Designing a minibinder for a bacterial lipoprotein

This site on a bacterial lipoprotein mixes a short strand with helices and loops, setting greasy side chains beside charged ones. A binder must cover the nonpolar surface while compensating any polar group it deprives of water. All structures and binding outcomes here are computed rather than measured.

Target sequence: MKSTLTNAGKKALATACVGILALSLASCSNGDVSNAGDSRKIVGYDEINKEYRESIGKLSWPQDYTPPESMPSDSGTSFQQGWGDTQASNLFQCAWEKEWLNTYSSQPERSEEALKELEKVPEMGFMSPDRADDATRRFFKDNIDKAKLGDPSGIQQDVTANCPAS

Starting binder sequence: GIETYELDLEVDLENKKLTIKKITVERGINKPKRVEVEYSVETSEGVETYITFFPGFDIDLESIVEALVKLLQ

Modelled complex:
């Protein structure tokens, strides 16, 4: 559902959506504070950009790629903790996938390094159940399994659909 | 794709009222990208509207509400 409705239709549709979503929430109920100590705090740009930069600094990068030094600034918005790490992790995945695609047919040492780095991805925080679903994890695993057999089709699909053009 | 949900979900807190107005979900192929939540907070001093980005996960309204309530406490 991608449409935006008028104010009157918005309230009527929102009431219906809230009713459906509320029923789903009633089955899962969120009035409980059982998640105390959760790292899901909502923070501003400075703190989330610090998270991003820390994640960038902990990761290894292909020789031909330099990640952005900072995330885009956007005054008046906030972010749940994990957003900065997820952005850095997505760049990491995309950079090594592109490296592998560029090297798998003719540069075995670089392509082997790229696969080794990509094998870290399933254990990174952005792939946890809080930030990714089973389909996302399975898609990535299948892509790497194909890549190990010399089949670029999975990684190519991921780069084309999900990575920035540069 | 992009999916937008227009809402009017109200949550009463001790000295304020939270209203979740809109949730926008962006997905890639087999990859959640982000969830954007627009909400308002009403206090004795007026009503302010905010936008918060959540890392890419399936829409989970209960988790969004929990995080916003923690922010506003």
């Amino acid at each position: 559902m991608k449409s935006t409705l008028t104010n009157a239709g918005k309230k009527a549709l929102a009431t219906a959506c809230v009713g459906i979503l509320a029923l789903s929430l009633a089955s899962c109920s969120n009035g409980d504070v059982s998640n105390a100590g959760d790292s899901r705090k909502i923070v501003g740009y400075d703190e989330i950009n610090k998270e991003y930069r820390e994640s960038i600094g902990k990761l290894s990068w292909p020789q031909d790629y330099t990640p952005p030094e900072s995330m885009p600034s956007d005054s008046g918005t906030s972010f749940q903790q994990g957003w900065g790490d997820t952005q850095a992790s997505n760049l990491f995945q995309c950079a090594w996938e592109k490296e592998w695609l560029n090297t798998y047919s003719s540069q075995p040492e670089r392509s082997e390094e790229a696969l080794k780095e990509l094998e870290k991805v399933p254990e990174m925080g952005f792939m946890s159940p809080d930030r990714a679903d089973d389909a996302t994890r399975r898609f990535f695993k299948d892509n790497i399994d194909k890549a190990k057999l010399g089949d670029p089709s999975g990684i190519q699909q991921d780069v084309t659909a999900n990575c920035p053009a540069s | 794709g992009i999916e937008t949900y227009e809402l009017d979900l109200e949550v009463d807190l001790e000295n304020k009222k939270l209203t979740i107005k809109k949730i926008t979900v962006e997905r890639g192929i087999n990859k959640p990208k982000r969830v954007e939540v627009e909400y308002s907070v009403e206090t004795s001093e007026g009503v302010e509207t905010y936008i918060t980005f959540f890392p890419g996960f399936d829409i989970d309204l209960e988790s969004i509400v929990e995080a916003l309530v923690k922010l506003l406490q």

Each variant is built on the current lead, the best design so far, which at first is this 73-residue binder. All replacements are in the binder.

1. Asn30→Lys changes a loop residue that rests on target Phe139 and hydrogen-bonds through its backbone to target Thr136. What is the expected effect on binding? Prediction: diminished binding. Lysine keeps both contacts while the binder shifts, so the contacts do not explain the loss. Asparagine stays.

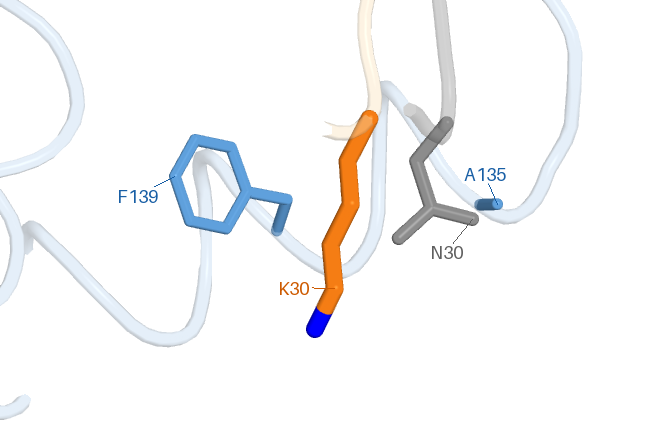
Asn30→Lys, with the old side chain gray, the new one orange, and target Ala135 and Phe139 blue. Each close-up shows one of several predicted models, with close polar atoms joined by dashes; some don't hold up in repeat predictions, and the text doesn't count them.

2. Glu6→Trp and Thr52→Glu alter two strands. Glu6 has no steady partner, while Thr52 lies against target Ile42, Ser78 and Phe79 and hydrogen-bonds to that serine. How does the bound state respond? Prediction: it is greatly destabilised. No reliable binding arrangement emerges. Burying a charge in threonine's partly greasy niche may be costly, though the tryptophan could contribute.

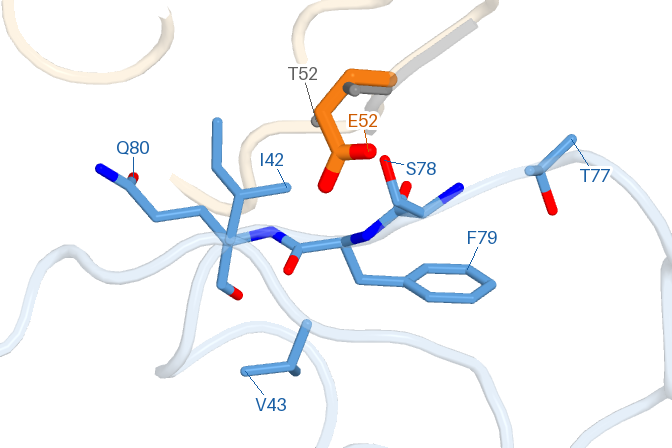
Thr52→Glu, overlaid on the earlier pose near target Ile42, Ser78 and Phe79.

3. Phe53→Asp comes with Asp58→Glu, Glu62→Pro and Glu66→Lys. Strand residue Phe53 pairs its backbone with target Ser78 and Gln80 and touches target Phe79 and Trp83. Loop residue Asp58 lies near target Asp133, and the two helix glutamates lack steady contacts. Is binding up, down or flat? Prediction: far down. The binder finds no dependable placement. Losing nonpolar packing and putting proline in a helix are both plausible causes.

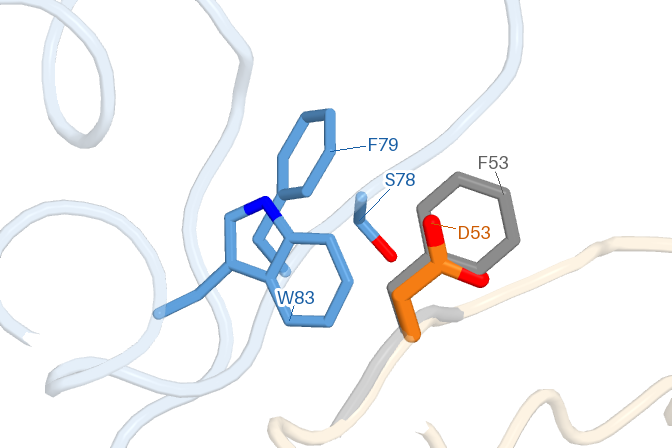
Phe53→Asp, overlaid on the earlier pose beside target Ser78, Phe79 and Trp83.

4. Ile2→Glu puts a charge in the first strand, at a position without steady target contact. Does it favour or disfavour binding? Prediction: it does neither appreciably. Glutamate also finds no lasting partner, which probably explains the indifference. The starting design remains the current lead.

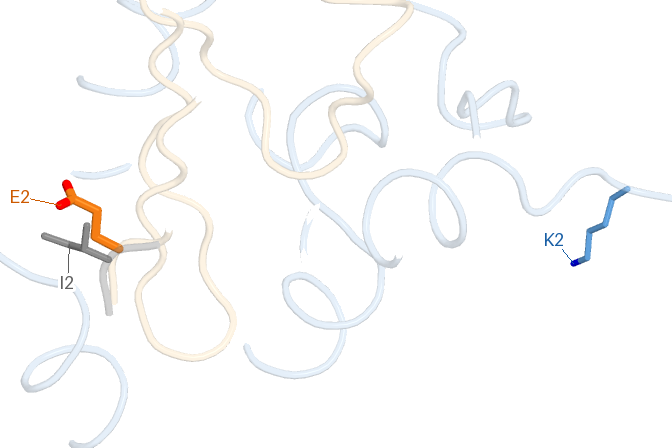
Ile2→Glu, shown with target Lys2.

5. Phe54→Leu shrinks a strand residue lying against target Ile42 and Gln80. Is this an improvement or a regression? Prediction: a regression. Leucine reaches only the glutamine. As the binder shifts, its Leu68 also leaves target Ile42, and its Lys31 loses a hydrogen bond to target Gln93. The phenyl ring's reach may help seat the binder.

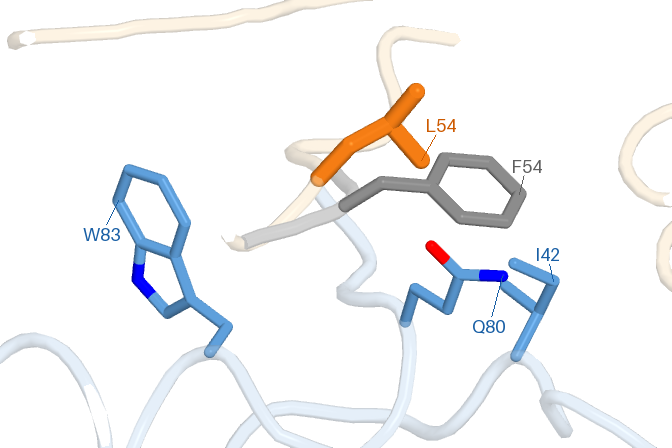
Phe54→Leu among target Ile42, Gln80 and Trp83.

6. Glu3→Ile, Ile29→Val, Ala67→Met and Leu68→Val come together. Strand residue Glu3 grazes target Lys2, loop residue Ile29 touches target Ala161 and makes a backbone hydrogen bond to target Asn162, and the two helix residues meet target Ile42. What effect should we expect? Prediction: greatly diminished binding. No convincing complex forms in the model. The new side chains are all nonpolar, so poor shape matching may be responsible, but none can be singled out.

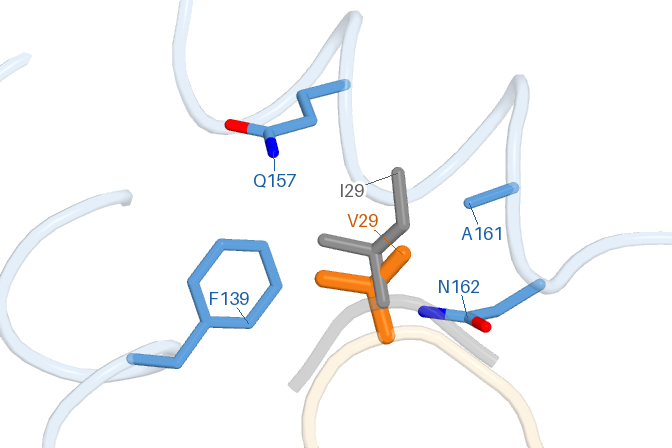
Ile29→Val with target Phe139, Ala161 and Asn162.

7. Phe57→Asp replaces a loop residue that only brushes target Asp130 and Arg131. What happens to the bound state? Prediction: it is stabilised. Aspartate settles against target Ala132 and Asp133 and hydrogen-bonds to the latter's backbone. Trading an underused ring for this bond apparently outweighs the nearby like charge. This variant becomes the current lead.

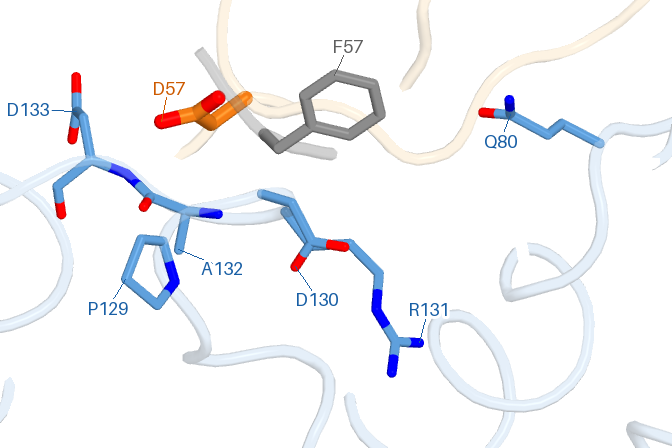
Phe57→Asp beside target Asp130, Arg131, Ala132 and Asp133.

8. Lys31→Arg accompanies Phe54→Tyr. Loop residue Lys31 hydrogen-bonds to target Asn90 and Gln93 and leans on target Asn162, while Phe54 contacts target Ile42 and Gln80. Does binding rise, fall or hold? Prediction: it falls sharply. Arginine gains salt bridges to target Glu97 and Asp158, but tyrosine has no steady contact, and binder Asp57 loses its hold on the target loop. Tyrosine's added hydroxyl may fit poorly, though it is not tested alone.

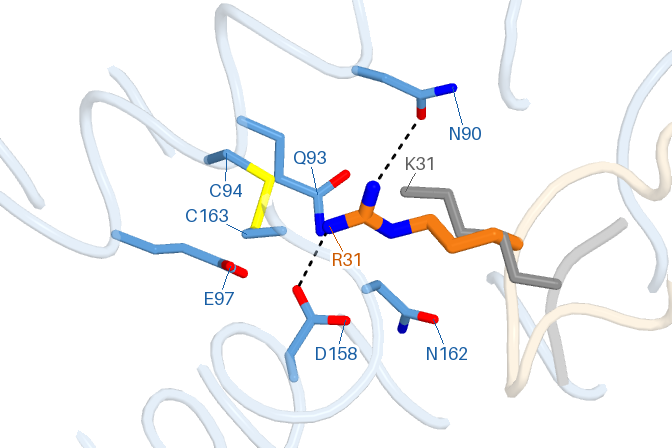
Lys31→Arg near target Asn90, Glu97, Asp158 and Asn162.

9. Ile29→Pro changes the loop residue that touches target Ala161 and bonds through its backbone to target Asn162. Is binding favoured or disfavoured? Prediction: strongly disfavoured. Proline merely skims target Phe139, and binder Asn30 and Lys31 lose hydrogen bonds to target Thr136 and Asn90, respectively. Proline restricts the backbone and lacks an amide hydrogen, so it probably reshapes this loop.

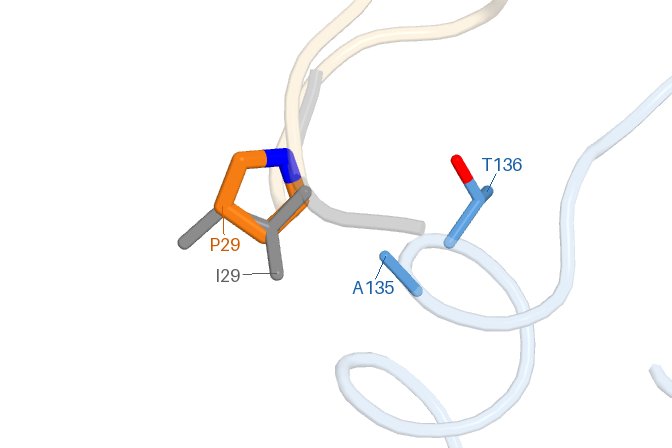
Ile29→Pro near target Ala135 and Thr136, with the old binder overlaid on the new pose.

10. Glu3→Phe changes a strand position with no steady partner, and Ala67→Arg a small helix residue against target Ile42. Does the pair improve on the current lead or fall behind? Prediction: it falls far behind. The binder's placement becomes uncertain. A long, charged arginine probably suits alanine's nonpolar contact poorly, although phenylalanine may share the blame.

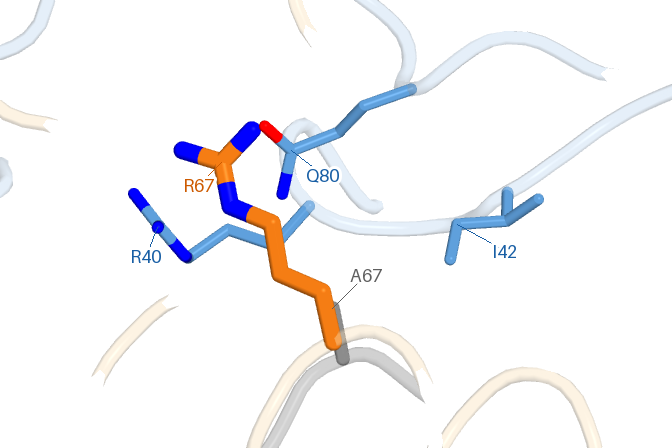
Ala67→Arg, overlaid on the earlier pose near target Arg40, Ile42 and Gln80.

11. Asn30→Gly, Thr52→His, Asp57→Phe and Leu71→Lys span the interface. On the target, the asparagine meets Thr136 and Phe139; the threonine Ile42, Ser78 and Phe79; the aspartate Ala132 and Asp133; and the leucine Ile42. What is the expected effect? Prediction: much weaker binding. The binder docks differently, with histidine against target Gly76 and Thr77 and phenylalanine around target Trp83. Glycine and lysine scarcely reach the target. Losing contact with target Ile42 may matter, but the effects cannot be separated.

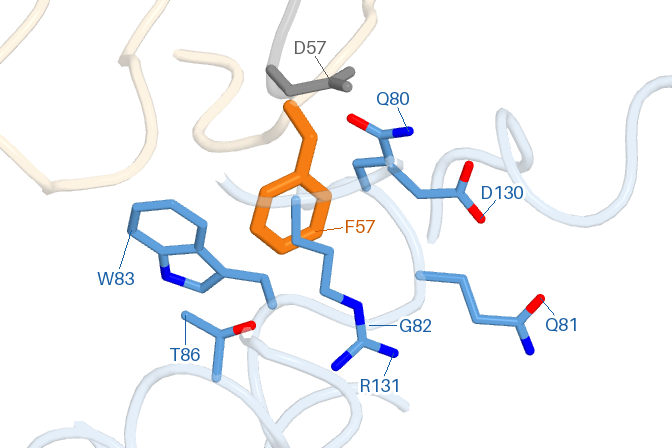
Asp57→Phe near target Gln80, Trp83 and Arg131, with the old binder overlaid on the new pose.

12. Lys31→Arg now accompanies Pro55→Asp. Lys31 meets target Asn90, Gln93 and Asn162, while strand residue Pro55 rests on target Gln80, Gly82, Trp83 and Arg131. How is the bound state affected? Prediction: it is stabilised. Arginine bridges to target Glu97 and Asp158. Aspartate forms a salt bridge with target Arg131 and hydrogen-bonds to target Thr86 and the backbone of target Trp83. Both new charges find opposite ones, so both may help, and both enter the current lead.

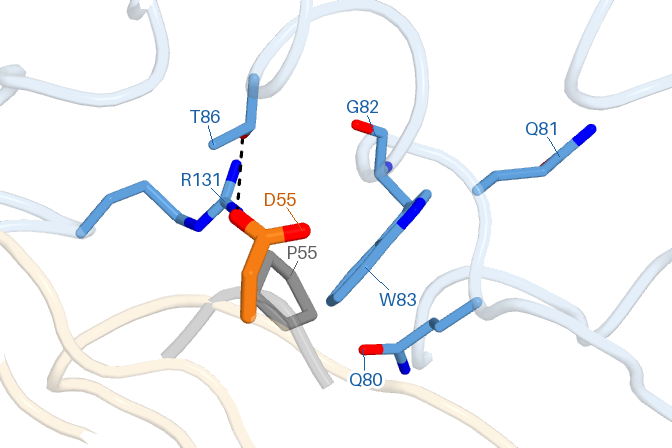
Pro55→Asp among target Trp83, Thr86 and Arg131.

13. Tyr5→Val alters a strand residue without steady contact. Arg31→Lys replaces the partner of target Asn90, Glu97, Asp158 and Asn162. Taken together, is binding up, down or flat? Prediction: down. Valine finds no steady partner, and lysine retains only target Asn162. Arginine's broad charged tip may engage the acids better than lysine's amine, though valine could also affect the binder's fold.

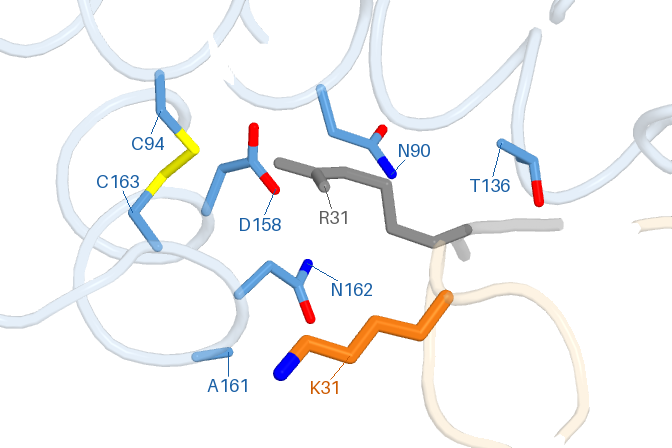
Arg31→Lys with target Asn90, Asp158 and Asn162.

14. Leu71→Phe enlarges a helix residue that touches target Ile42. Does this favour or disfavour binding? Prediction: neither, to any clear degree. The ring keeps that contact and adds target Ser78. Other contacts appear, but target Arg131 loses its salt bridge to binder Asp58 and a backbone hydrogen bond with binder Asp55. Gains and losses may cancel, and leucine stays.

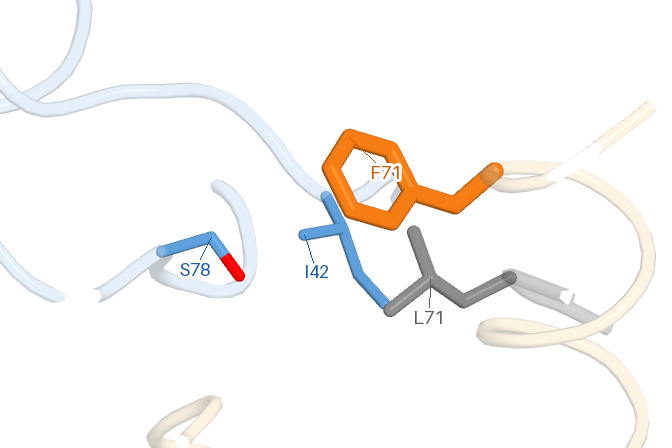
Leu71→Phe beside target Ile42 and Ser78.

15. Phe53→Tyr and Asp55→Glu lengthen two side chains on one strand. Phe53 pairs with the target backbone at Ser78 and Gln80 and covers target Thr77, Phe79 and Trp83. Asp55 engages target Trp83, Thr86 and Arg131. Improvement or regression? Prediction: a large regression. The strand pairing slips by two residues: tyrosine pairs with target Gly76 and Ser78, while glutamate takes phenylalanine's former place. This sacrifices the bridge to target Arg131 and sets a charge against aromatic rings, probably a poor exchange.

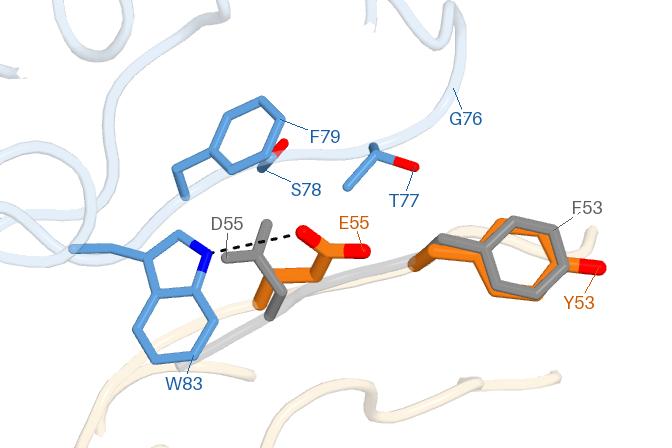
Phe53→Tyr and Asp55→Glu near target Gly76, Ser78, Phe79 and Trp83, with the old binder overlaid on the new pose.

16. Gly28→Arg, Asn30→Gly, Phe53→Leu and Glu66→Asp come together. Gly28 grazes target Asn162, Asn30 rests on target Phe139, Phe53 covers target Thr77, Phe79 and Trp83, and Glu66 brushes target Ser39. What effect on binding is expected? Prediction: enhanced binding. Leucine preserves the packing and backbone pairing, while the other new residues make little or no contact. Binder Ile29 moves onto target Phe139, and binder Asp57 gains a hydrogen bond to target Thr136, although binder Asp58 loses its salt bridge. Glycine may let its loop settle, but no single replacement earns the credit. All four are carried forward.

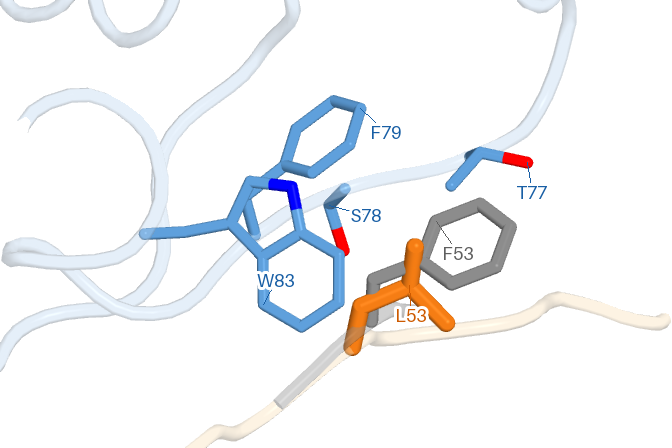
Phe53→Leu against target Thr77, Ser78, Phe79 and Trp83.

17. Glu3→Arg, Arg31→Leu, Asp60→Gly and Leu68→Tyr are combined. Glu3 skims target Leu23, Arg31 bridges to target Asp158 and touches target Asn162, loop residue Asp60 meets target Cys28, and Leu68 meets target Ile42. How does the bound state change? Prediction: it is essentially unaltered. The new leucine keeps target Asn162 and tyrosine keeps target Ile42, while arginine and glycine lack steady partners. Added contacts elsewhere, including binder Tyr50 on target Gly76, may offset the lost salt bridge. The current lead stands.

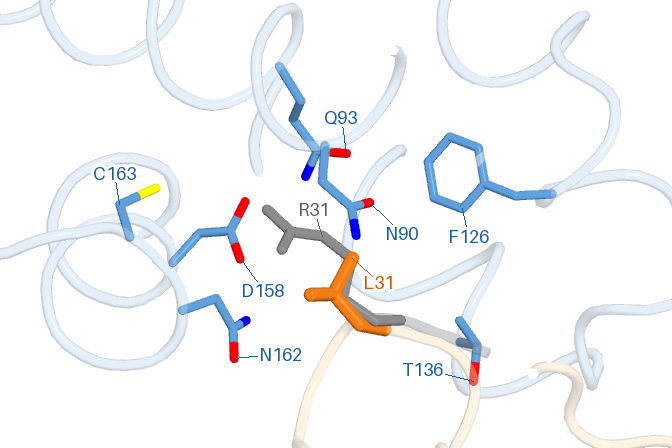
Arg31→Leu near target Asn90, Asp158 and Asn162.

18. Arg31→Asn shortens the partner of target Asp158 and Asn162, and Ala67→Ile enlarges a neighbour of target Ile42. Up, down or flat? Prediction: down. Asparagine makes only glancing contacts. Isoleucine reaches target Arg40 and Ile42, but binder Leu68 loses the latter. Shorter reach in the loop, crowding along the helix, or both could explain the decline.

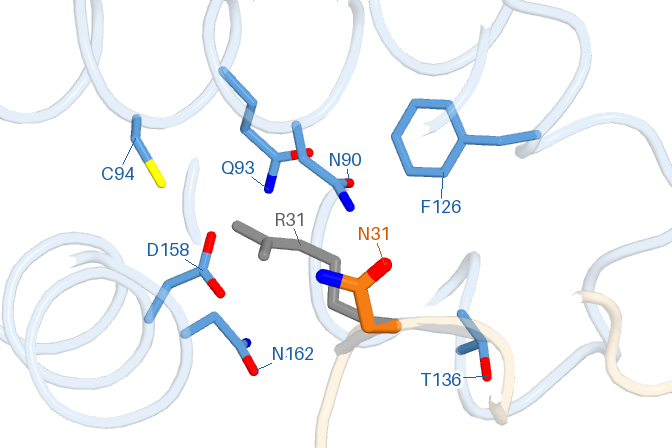
Arg31→Asn with target Asn90, Phe126, Thr136 and Asn162.

The best design overall is variant 16, predicted to bind far better than the start. It carries Gly28→Arg, Asn30→Gly, Lys31→Arg, Phe53→Leu, Pro55→Asp, Phe57→Asp and Glu66→Asp.

Final binder sequence: GIETYELDLEVDLENKKLTIKKITVERRIGRPKRVEVEYSVETSEGVETYITLFDGDDIDLESIVDALVKLLQ

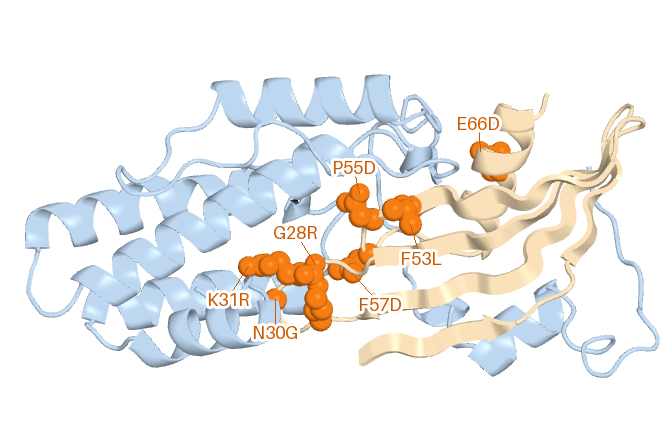
The final complex, with the target pale blue, the binder pale orange, and side chains that differ from the start as orange spheres.

The predictions favour a binder strand that pairs with target Ser78 and Gln80. Along it, they favour a small polar threonine at 52, a nonpolar leucine or phenylalanine at 53, and phenylalanine at 54. The binder helix helps cover target Ile42 with a small alanine at 67 and larger hydrophobic residues at 68 and 71, where aromatic rings appear tolerated.

Around this core, the predictions favour aspartate at binder position 55, facing target Thr86 and Arg131, and at 57, facing the backbone of target Asp133. In the binder loop, Ile29 rests on target Phe139 and Arg31 suits target Asp158, although that salt bridge appears dispensable in at least one combination. Proline at 29, lysine at 30 and leucine at 54 are each predicted to weaken binding. With less certainty, because they come in combined variants, the predictions also argue against acids at 52 or 53, tyrosine at 53 or 54, glutamate at 55 and bulky side chains at 67.